# Reshaping a nanobody against an XRE family regulator

The target was an XRE family transcriptional regulator from an Elusimicrobiota bacterium, possibly just one domain of the protein.

Target sequence: MDTLAGQVGKNIRRYRMARRLSQEQLSERVDIHYTFLGHIERGNRLPSLNTLCRLAQALRVPISAFLKGISQTVPHLDP

Starting nanobody: EVQLVESGGGLVQAGGSLRLSCVASGIISDSWIMAWYRQPPGNERDWVATIIVDKLYYADSVKGRFTVSRDNAKNTLYLQMNSLEPEDTATYYCWDVINRIWGQGTLVTVSS

This is the structural model for those sequences.
């Protein structure tokens, strides 16, 4: 959970749960497979900007909400 | 496949400036996290800077001297390097964090 992808995924999951949406429900709204959303939330994948924007719109938050706390993880962006 | 090509490296005297470019073959705006790394001769690759959308992050050793910018219309990421020191001598790489693609690198040599 100390990676950039982990922090982004944790933020997305928090807002999804606040809206009381399942991964299946949110992924359907943003036209991605629910397993891919699961990978994003667990920090295994980073979404494209387009996907990130669609998630923000569906969850009614600005993109910046998904970036909360990432400044502590930036030095850990290892390839 | 997406490719990244760095350019703008060269020989410069200490105190000088260079601007590096990283041109992407794909749509760079989808790559909303990009970074610059450098590899000094005989050493490991070190983090230099990261851009996340429009937020900029820098290693302590380059803060105040280096600036990252992006031109989405030209699919180009830039690294403006000012007040160069011999310790900045390295091969500089751009890194697409989203697609996990490295550029080929451009050599910067700073002479005293």
């Amino acid at each position: 959970m100390d990676t950039l992808a982990g922090q982004v995924g944790k933020n997305i999951r928090r807002y999804r749960m606040a809206r009381r949406l399942s991964q299946e429900q949110l992924s359907e709204r943003v036209d991605i497979h629910y397993t891919f959303l699961g990978h994003i939330e667990r920090g295994n994948r980073l979404p494209s900007l387009n996907t990130l924007c669609r998630l923000a719109q569906a969850l009614r938050v600005p993109i910046s909400a998904f970036l909360k706390g990432i400044s502590q993880t930036v030095p850990h962006l290892d390839p | 496949e997406v490719q990244l090509v760095e350019s703008g490296g060269g020989l410069v005297q200490a105190g000088g400036s260079l601007r590096l470019s990283c041109v992407a073959s794909g749509i760079i705006s989808d790559s909303w996290i990009m970074a610059w790394y450098r590899q000094p001769p005989g050493n490991e690759r070190d983090w230099v800077a990261t851009i996340i959308v429009d937020k900029l992050y820098y290693a302590d050793s380059v803060k105040g001297r280096f600036t990252v910018s992006r031109d989405n219309a030209k699919n180009t990421l830039y690294l403006q390097m000012n007040s160069l020191e011999p310790e900045d001598t390295a091969t500089y790489y751009c890194w697409d964090v989203i697609n996990r693609i490295w550029g080929q690198g451009t050599l910067v040599t700073v002479s005293s």

All structures here were predicted, and all outcomes were computed from them rather than measured. Residues are numbered sequentially along each chain, without an antibody numbering scheme.

The starting nanobody spanned a hydrophobic face of the target and its C-terminal tail. In CDR1, W32 lay against target L46, P47, S48, L49, L52 and L67 and hydrogen-bonded to the backbone of P47. Around it, binder I33 met target L4 and L46, binder I52 met target L4 and I70, and binder I98 rested on target L46.

The target's tail ran across CDR2 and the framework. Its stretch from S71 to L77 touched binder Y57, T50 and W47, and its L77 backbone hydrogen-bonded to binder Y37. Its last residue, P79, sat against binder W95 and W102. This nanobody was the first working design.

## 1. Positions 29, 32 and 33

The first mutant changed CDR1: S to V at position 29, W to Y at position 32 and I to Y at position 33. S29 had grazed target L49, W32 had covered the target's leucine patch, and I33 had touched target L4 and L46. The modelled interface deteriorated, and the starting design stayed. No reliable pose emerged, though tyrosine may have covered the patch less well than tryptophan.

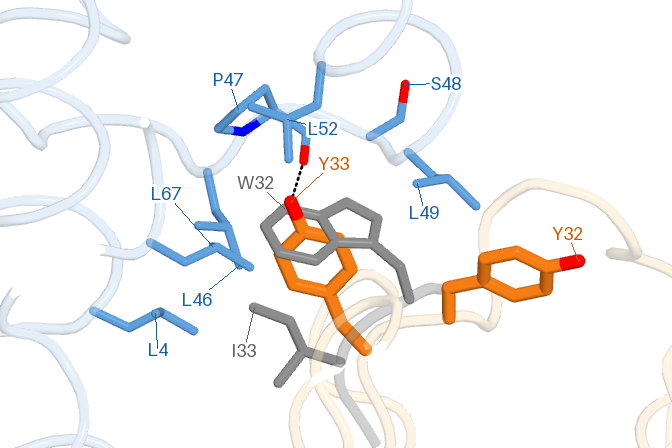
W to Y at position 32 and I to Y at position 33, with old side chains gray, new ones orange, and target residues including L4, L46 and L49 blue. The close-ups each come from a single predicted structure, whose polar contacts are dashed; a bond that most other predictions lack is treated as absent in the text.

## 2. Positions 33, 50 and 95

Next came I to F at position 33, T to A at position 50 and W to F at position 95. On the target, I33 had met L4 and L46, T50 had met V74 and L77, and W95 had met P79. The modelled interface deteriorated sharply, and the mutant was dropped. Its placement was uncertain, but shrinking two supports for the tail could have contributed.

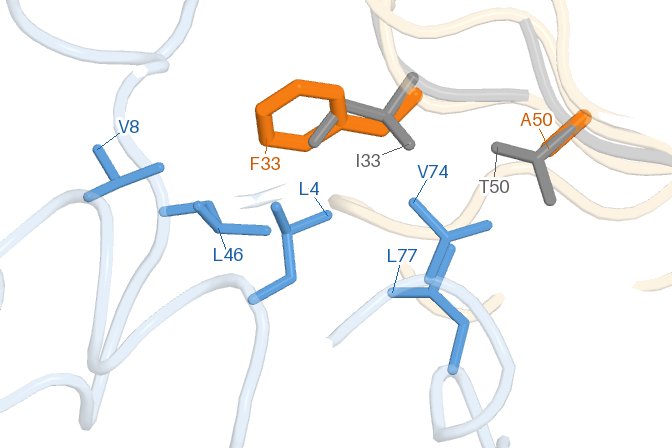
I to F at position 33 and T to A at position 50, overlaid on the earlier pose near target L4, L46, V74 and L77.

## 3. Positions 30, 33 and 57

This mutant combined D to W at position 30, I to Y at position 33 and Y to I at position 57. D30 had skimmed target S48, L49 and N50, I33 had contacted target L4 and L46, and Y57 had lain on target S71 and V74. The modelled interface deteriorated, so nothing was kept. Without a dependable pose, crowding by a ring at position 33 was only a suspicion.

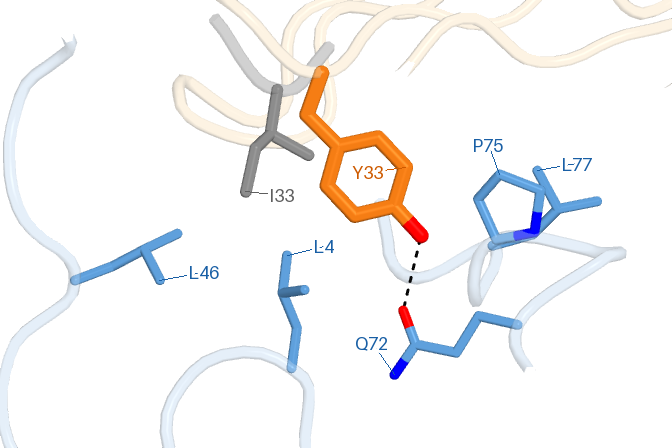
I to Y at position 33, with target L4, L46, Q72, P75 and L77.

## 4. Positions 32 and 50

W to I at position 32 replaced the ring on the leucine patch, while T to V at position 50 altered a neighbour of target V74 and L77. The pair made the modelled interface deteriorate and was discarded. The binder could not be placed with confidence. Isoleucine is hydrophobic, but it lacks the indole's breadth and hydrogen-bond donor, which may have mattered.

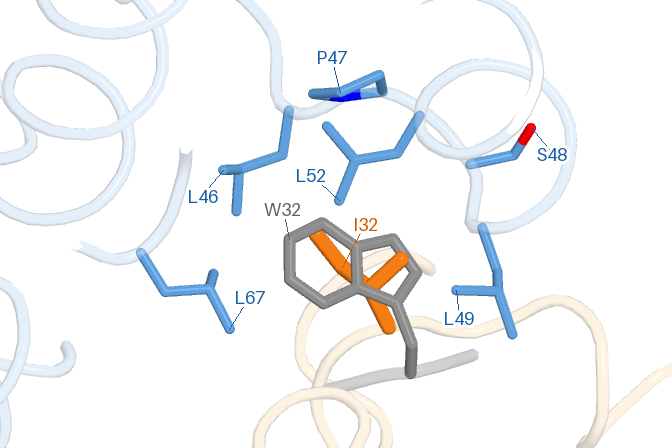
W to I at position 32, with target P47 and the surrounding leucines.

## 5. Positions 32 and 100

Here W to L at position 32 accompanied R to L at position 100. W32 had bonded to the target's P47 backbone amid the leucines, whereas R100 in CDR3 had only brushed target N44. The modelled interface deteriorated, leaving the working design unchanged. There was no trustworthy pose, but losing the heavily engaged tryptophan seemed the likelier cause.

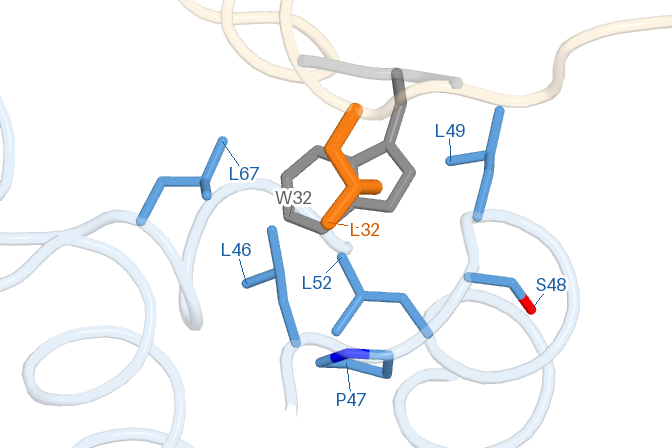
W to L at position 32, with target L46, P47, L49, L52 and L67.

## 6. Positions 52, 57 and 98

The substitutions were I to K at position 52, Y to R at position 57 and I to G at position 98. Their target partners had been L4 and I70, S71 and V74, and L46, respectively. A large deterioration of the modelled interface ruled the set out. No pose was convincing; a charge among hydrophobic residues at 52, or the missing side chain at 98, could have been responsible.

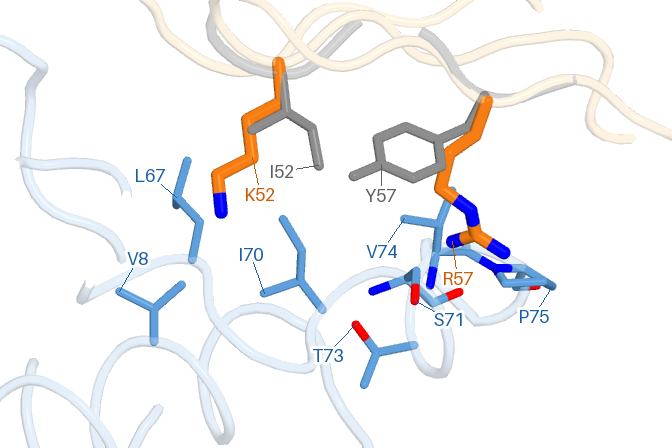
I to K at position 52 and Y to R at position 57, overlaid on the earlier pose near target L67, I70, S71 and V74.

## 7. Positions 29 and 33

S to Y at position 29 changed a residue at the edge of target L49, and I to K at position 33 changed one against target L4 and L46. The modelled interface deteriorated badly, and neither was retained. The pose was unresolved, although leucines would offer a lysine's charge little compensation for leaving water.

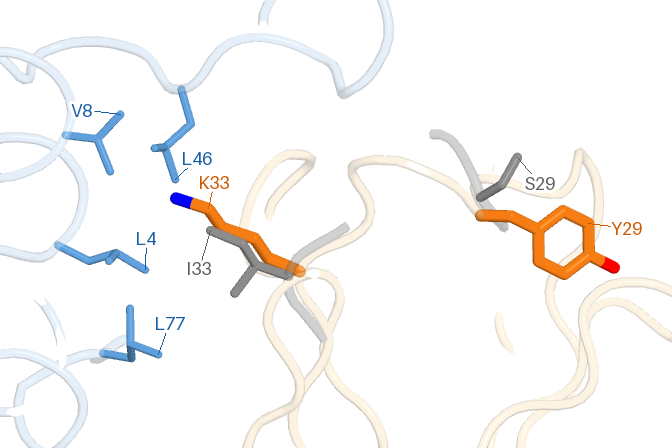
I to K at position 33 and S to Y at position 29, overlaid on the earlier pose with target L4, V8, L46 and L77.

## 8. Position 57

Y to F at position 57 removed the hydroxyl from the ring lying on target S71 and V74. The modelled interface was essentially unchanged, and tyrosine stayed. Phenylalanine touched the same residues, suggesting that the hydroxyl had added little.

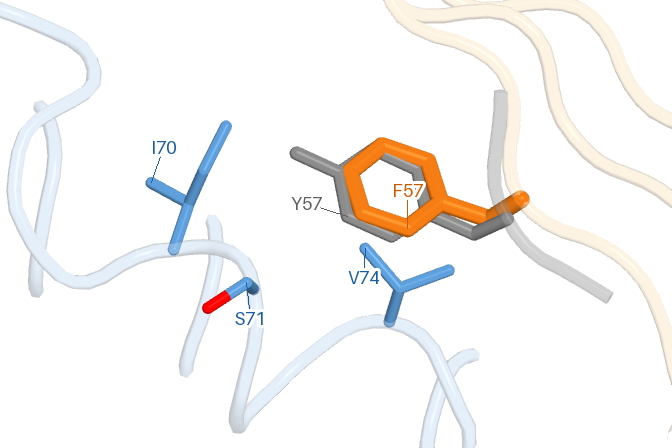
Y to F at position 57, with target I70, S71 and V74.

## 9. Position 53

V to F at position 53 enlarged a CDR2 residue that had made no consistent contact with the target. The modelled interface improved, and this mutant became the working design.

F53 reached target L49, I63 and L67, all on helices. Some packing was lost elsewhere: binder W32, I33 and I52 no longer lay against target S48, L46 and L4, respectively. The ring probably more than repaid this by burying hydrophobic surface that valine was too short to reach.

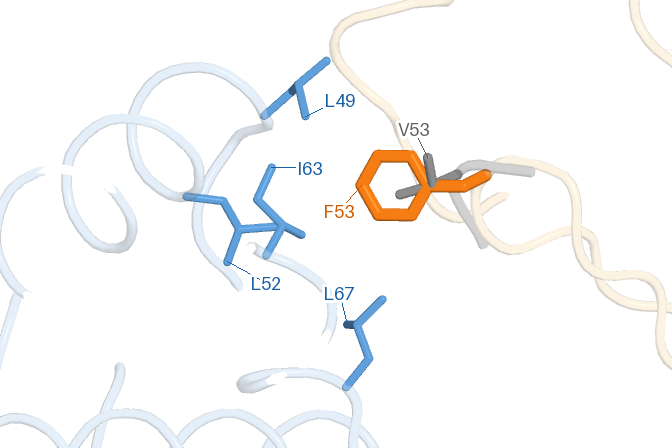
V to F at position 53, with target L49, L52, I63 and L67.

## 10. Positions 33 and 98

I to V at position 33 and I to V at position 98 each removed one carbon, from residues resting on target L4 and L46, respectively. Together they improved the modelled interface, and both were carried forward.

V33 still met target L4, while V98 only skimmed target L46, P47 and S48. Binder W32 gained packing with target P47, and binder I52 recovered target L4. Smaller side chains may have let their neighbours settle closer, but neither substitution was tested alone.

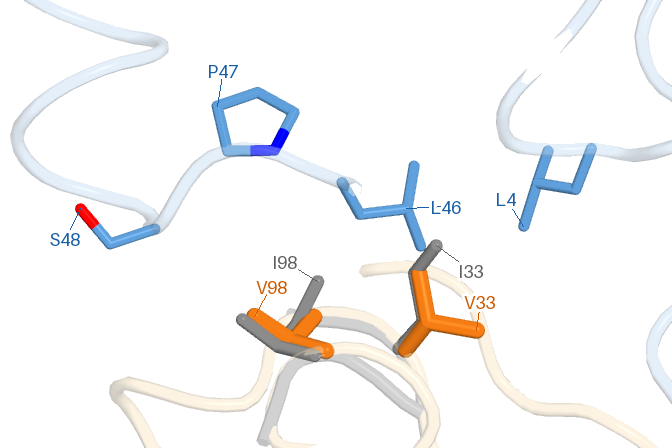
I to V at positions 98 and 33, with target L4, L46, P47 and S48.

## 11. Positions 32, 50 and 100

This mutant carried W to L at position 32, T to M at position 50 and R to W at position 100. W32 had covered the leucine patch, T50 had touched target V74 and L77, and R100 had sat near the similarly charged target R45. The modelled interface deteriorated severely, and the set was rejected. No clear pose remained to explain it, though the result matched earlier replacements of W32.

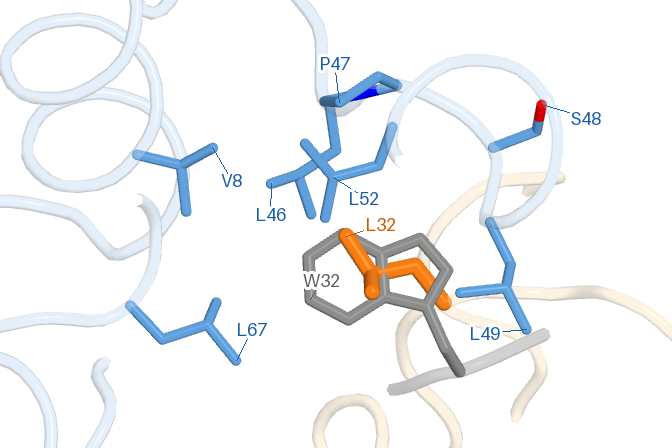
W to L at position 32, with target V8, P47 and nearby leucines.

## 12. Position 30

D to L at position 30 removed a charge from a residue in glancing contact with target L49. The modelled interface held about level, so the working design kept aspartate. L30 found no lasting partner. Small shifts elsewhere, including binder V97 and V98 settling on target L46, brought no net benefit.

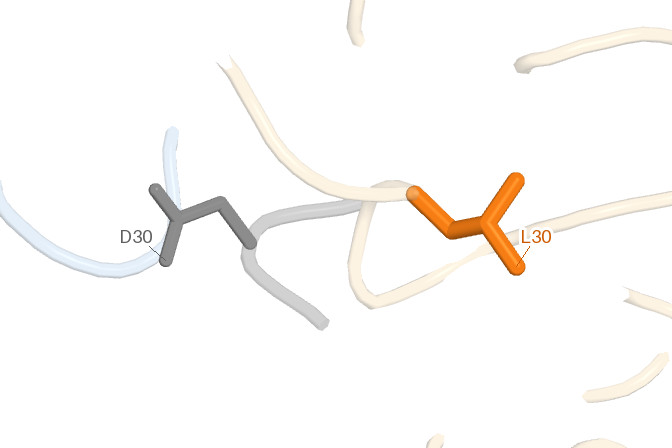
D to L at position 30, with the old binder overlaid on the new pose and no target residue near enough to draw.

## 13. Positions 33, 57 and 100

V to H at position 33 came with Y to I at position 57 and R to Q at position 100. V33 had touched target L4, Y57 had touched target S71 and V74, and R100 had been near target R45. The modelled interface deteriorated markedly, and none was adopted. The binder's placement was doubtful, but a larger, more polar residue at 33 plausibly suited the target's L4 poorly.

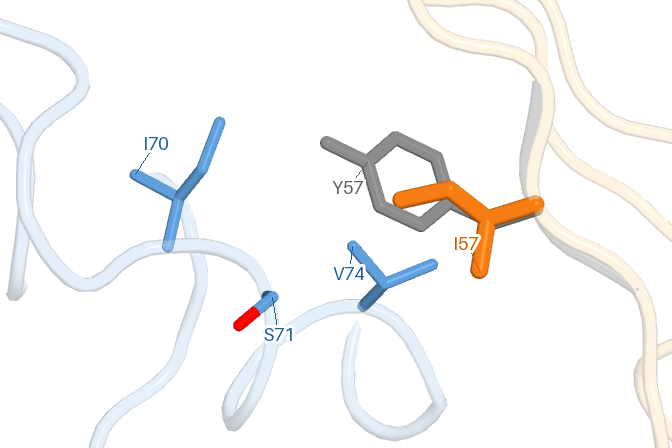
Y to I at position 57, overlaid on the earlier pose beside target I70, S71 and V74.

## 14. Position 52

I to W at position 52 enlarged the CDR2 residue against target L4 and I70. The modelled interface deteriorated, and isoleucine stayed.

W52 kept those partners and added target L67, while binder W32 picked up target L4. However, binder W32, T50 and Y57 lost their packing with target P47, V74 and S71, respectively. The bulky ring seems to have gained its contact at its neighbours' expense.

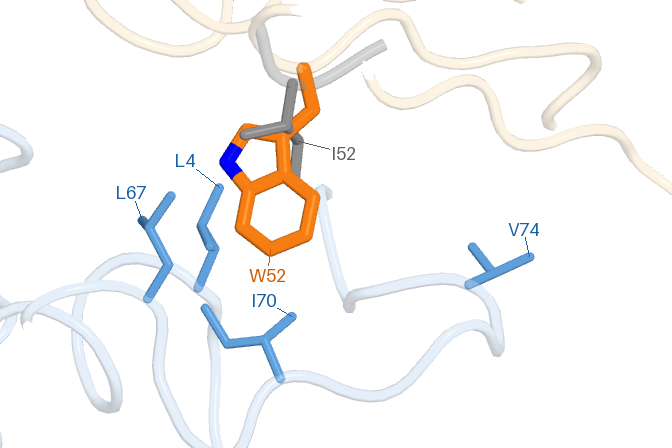
I to W at position 52, with target L4, L67, I70 and V74.

## 15. Positions 28, 32 and 100

The next set was I to D at position 28, W to F at position 32 and R to Q at position 100. I28 had lacked a regular partner, W32 had spanned the leucine patch, and R100 had neighboured target R45. The modelled interface deteriorated steeply, and the working design stood.

D28 touched target S48, and Q100 made no stable contact. F32 retained only target L49 and L52, losing L46, L67 and P47, including the backbone hydrogen bond. That loss was the likeliest cause, suggesting that an aromatic ring alone was insufficient here.

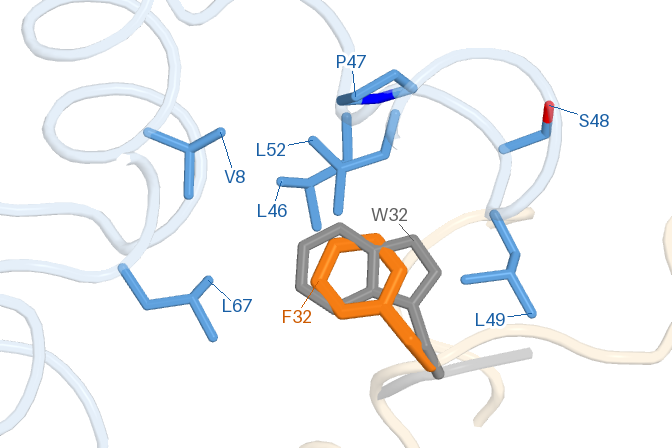
W to F at position 32, with target L46, P47, L49, L52 and L67.

## 16. Positions 50, 97 and 100

T to F at position 50 was joined by V to I at position 97 and R to D at position 100. T50 had contacted target V74 and L77, V97 had shared target L77, and R100 had lain near target R45. The modelled interface deteriorated greatly, and the mutant was set aside. No credible pose resulted. A ring at 50 may have crowded the tail, outweighing any attraction between aspartate and the target's arginine.

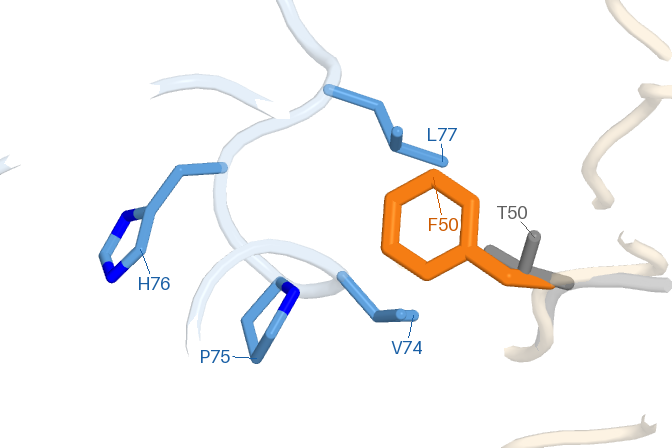
T to F at position 50, overlaid on the earlier pose beside target V74, P75, H76 and L77.

## 17. Positions 28, 30 and 57

This mutant combined I to S at position 28, D to L at position 30 and Y to R at position 57. I28 had made no persistent contact, D30 had grazed target L49, and Y57 had rested on target S71 and V74. The modelled interface improved, and all three entered the working design.

S28 and L30 had no steady partners. R57 hydrogen-bonded to target T73 and the backbone of target I70 and V74, and lay against target P75. The tail's other contacts shifted too: binder W47 exchanged target V74 for H76, and binder Y37 regained its bond to the target's L77 backbone. Arginine's reach and hydrogen-bond donors suit a loop's exposed carbonyls, making it the probable contributor, though it was never isolated. In mutant 6, the accompanying substitutions may have masked any benefit.

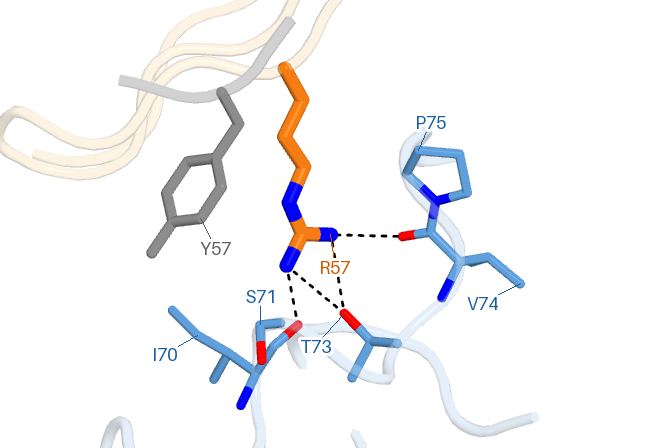
Y to R at position 57, with target I70, S71, T73, V74 and P75.

## 18. Positions 33, 53 and 57

V to I at position 33, F to V at position 53 and R to Y at position 57 restored the starting residues. V33 had touched target L4 and L46, F53 had covered target L49, L52, I63 and L67, and R57 had bonded to the tail. The modelled interface deteriorated substantially, so the reversions were dropped.

I33 kept the same partners, but V53 lost contact with the helices, and Y57 returned to target S71 and V74 without the hydrogen bonds. Those losses probably outweighed the tail packing recovered by binder T50.

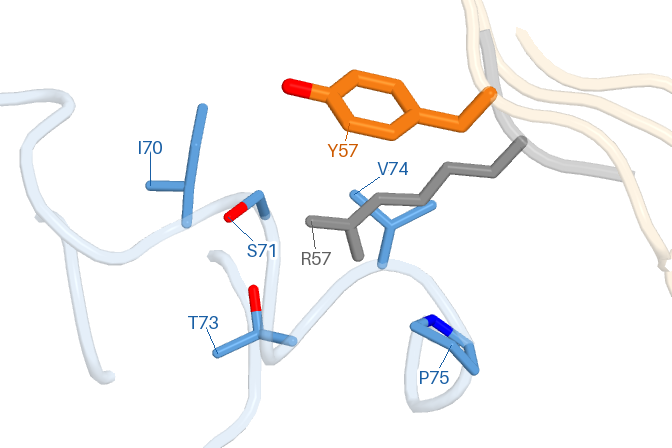
R to Y at position 57, with target I70, S71, T73, V74 and P75.

## 19. Positions 53, 55 and 57

Here the substitutions were F to R at position 53, K to L at position 55 and R to I at position 57. F53 had lain on the target's helices, K55 had brushed target I70, and R57 had bonded to target I70, T73 and V74. The modelled interface deteriorated heavily, and the working design was retained. The pose was unreliable, but a charge facing leucines and the loss of hydrogen-bond donors beside the tail were both plausible causes.

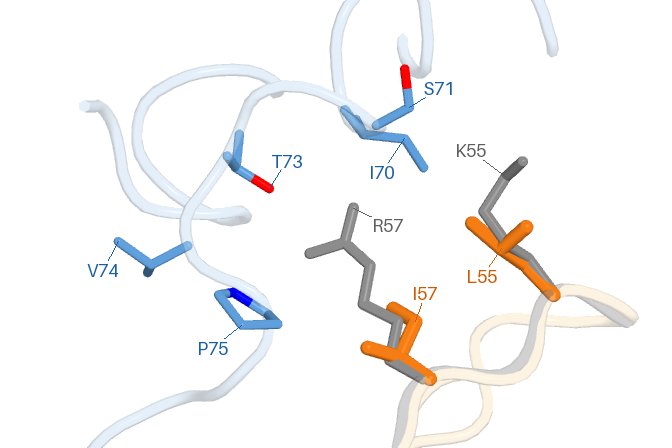
R to I at position 57 and K to L at position 55, overlaid on the earlier pose near target I70, T73, V74 and P75.

## The final design and what the target favors

The best design was mutant 17, whose modelled interface was confidently predicted and greatly improved over the start. It carried I to S at position 28, D to L at position 30, I to V at positions 33 and 98, V to F at position 53 and Y to R at position 57.

Final sequence: EVQLVESGGGLVQAGGSLRLSCVASGISSLSWVMAWYRQPPGNERDWVATIIFDKLRYADSVKGRFTVSRDNAKNTLYLQMNSLEPEDTATYYCWDVVNRIWGQGTLVTVSS

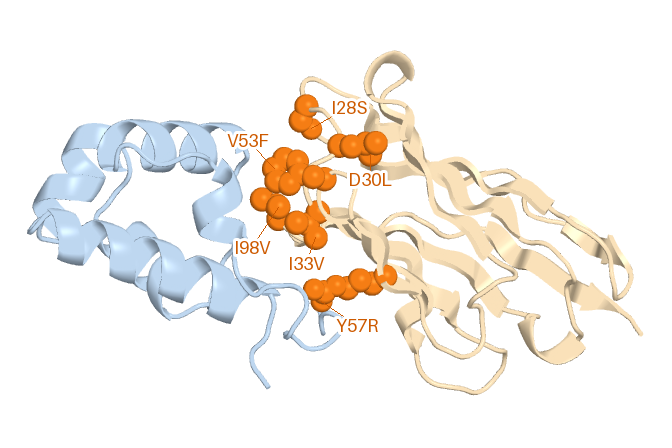
The whole final complex, with the target pale blue, the binder pale orange and side chains that differ from the start as orange spheres.

The predictions favored a binder that covered the target's hydrophobic face while holding its tail. On that face, they favored tryptophan at binder position 32, spanning the leucines and bonding to the target's P47 backbone, and phenylalanine at 53, extending the cover to target I63. Around these rings, modest aliphatic residues fared best: isoleucine at 52 and valines, tested as a pair, at 33 and 98.

Along the tail, the favored design used arginine at 57 for hydrogen bonds, with binder Y37, W47, V97, W95 and W102 supporting target P75 through P79. Binder positions 28 and 30 appeared to contribute little directly.

The predictions disfavored tryptophan at 52 and every mutant that replaced binder W32. They also argued against rings at 33, bulk at 50, and positive charge at 33, 52 or 53. Apart from tryptophan at 52, these warnings rested on combined substitutions, so each is less certain on its own.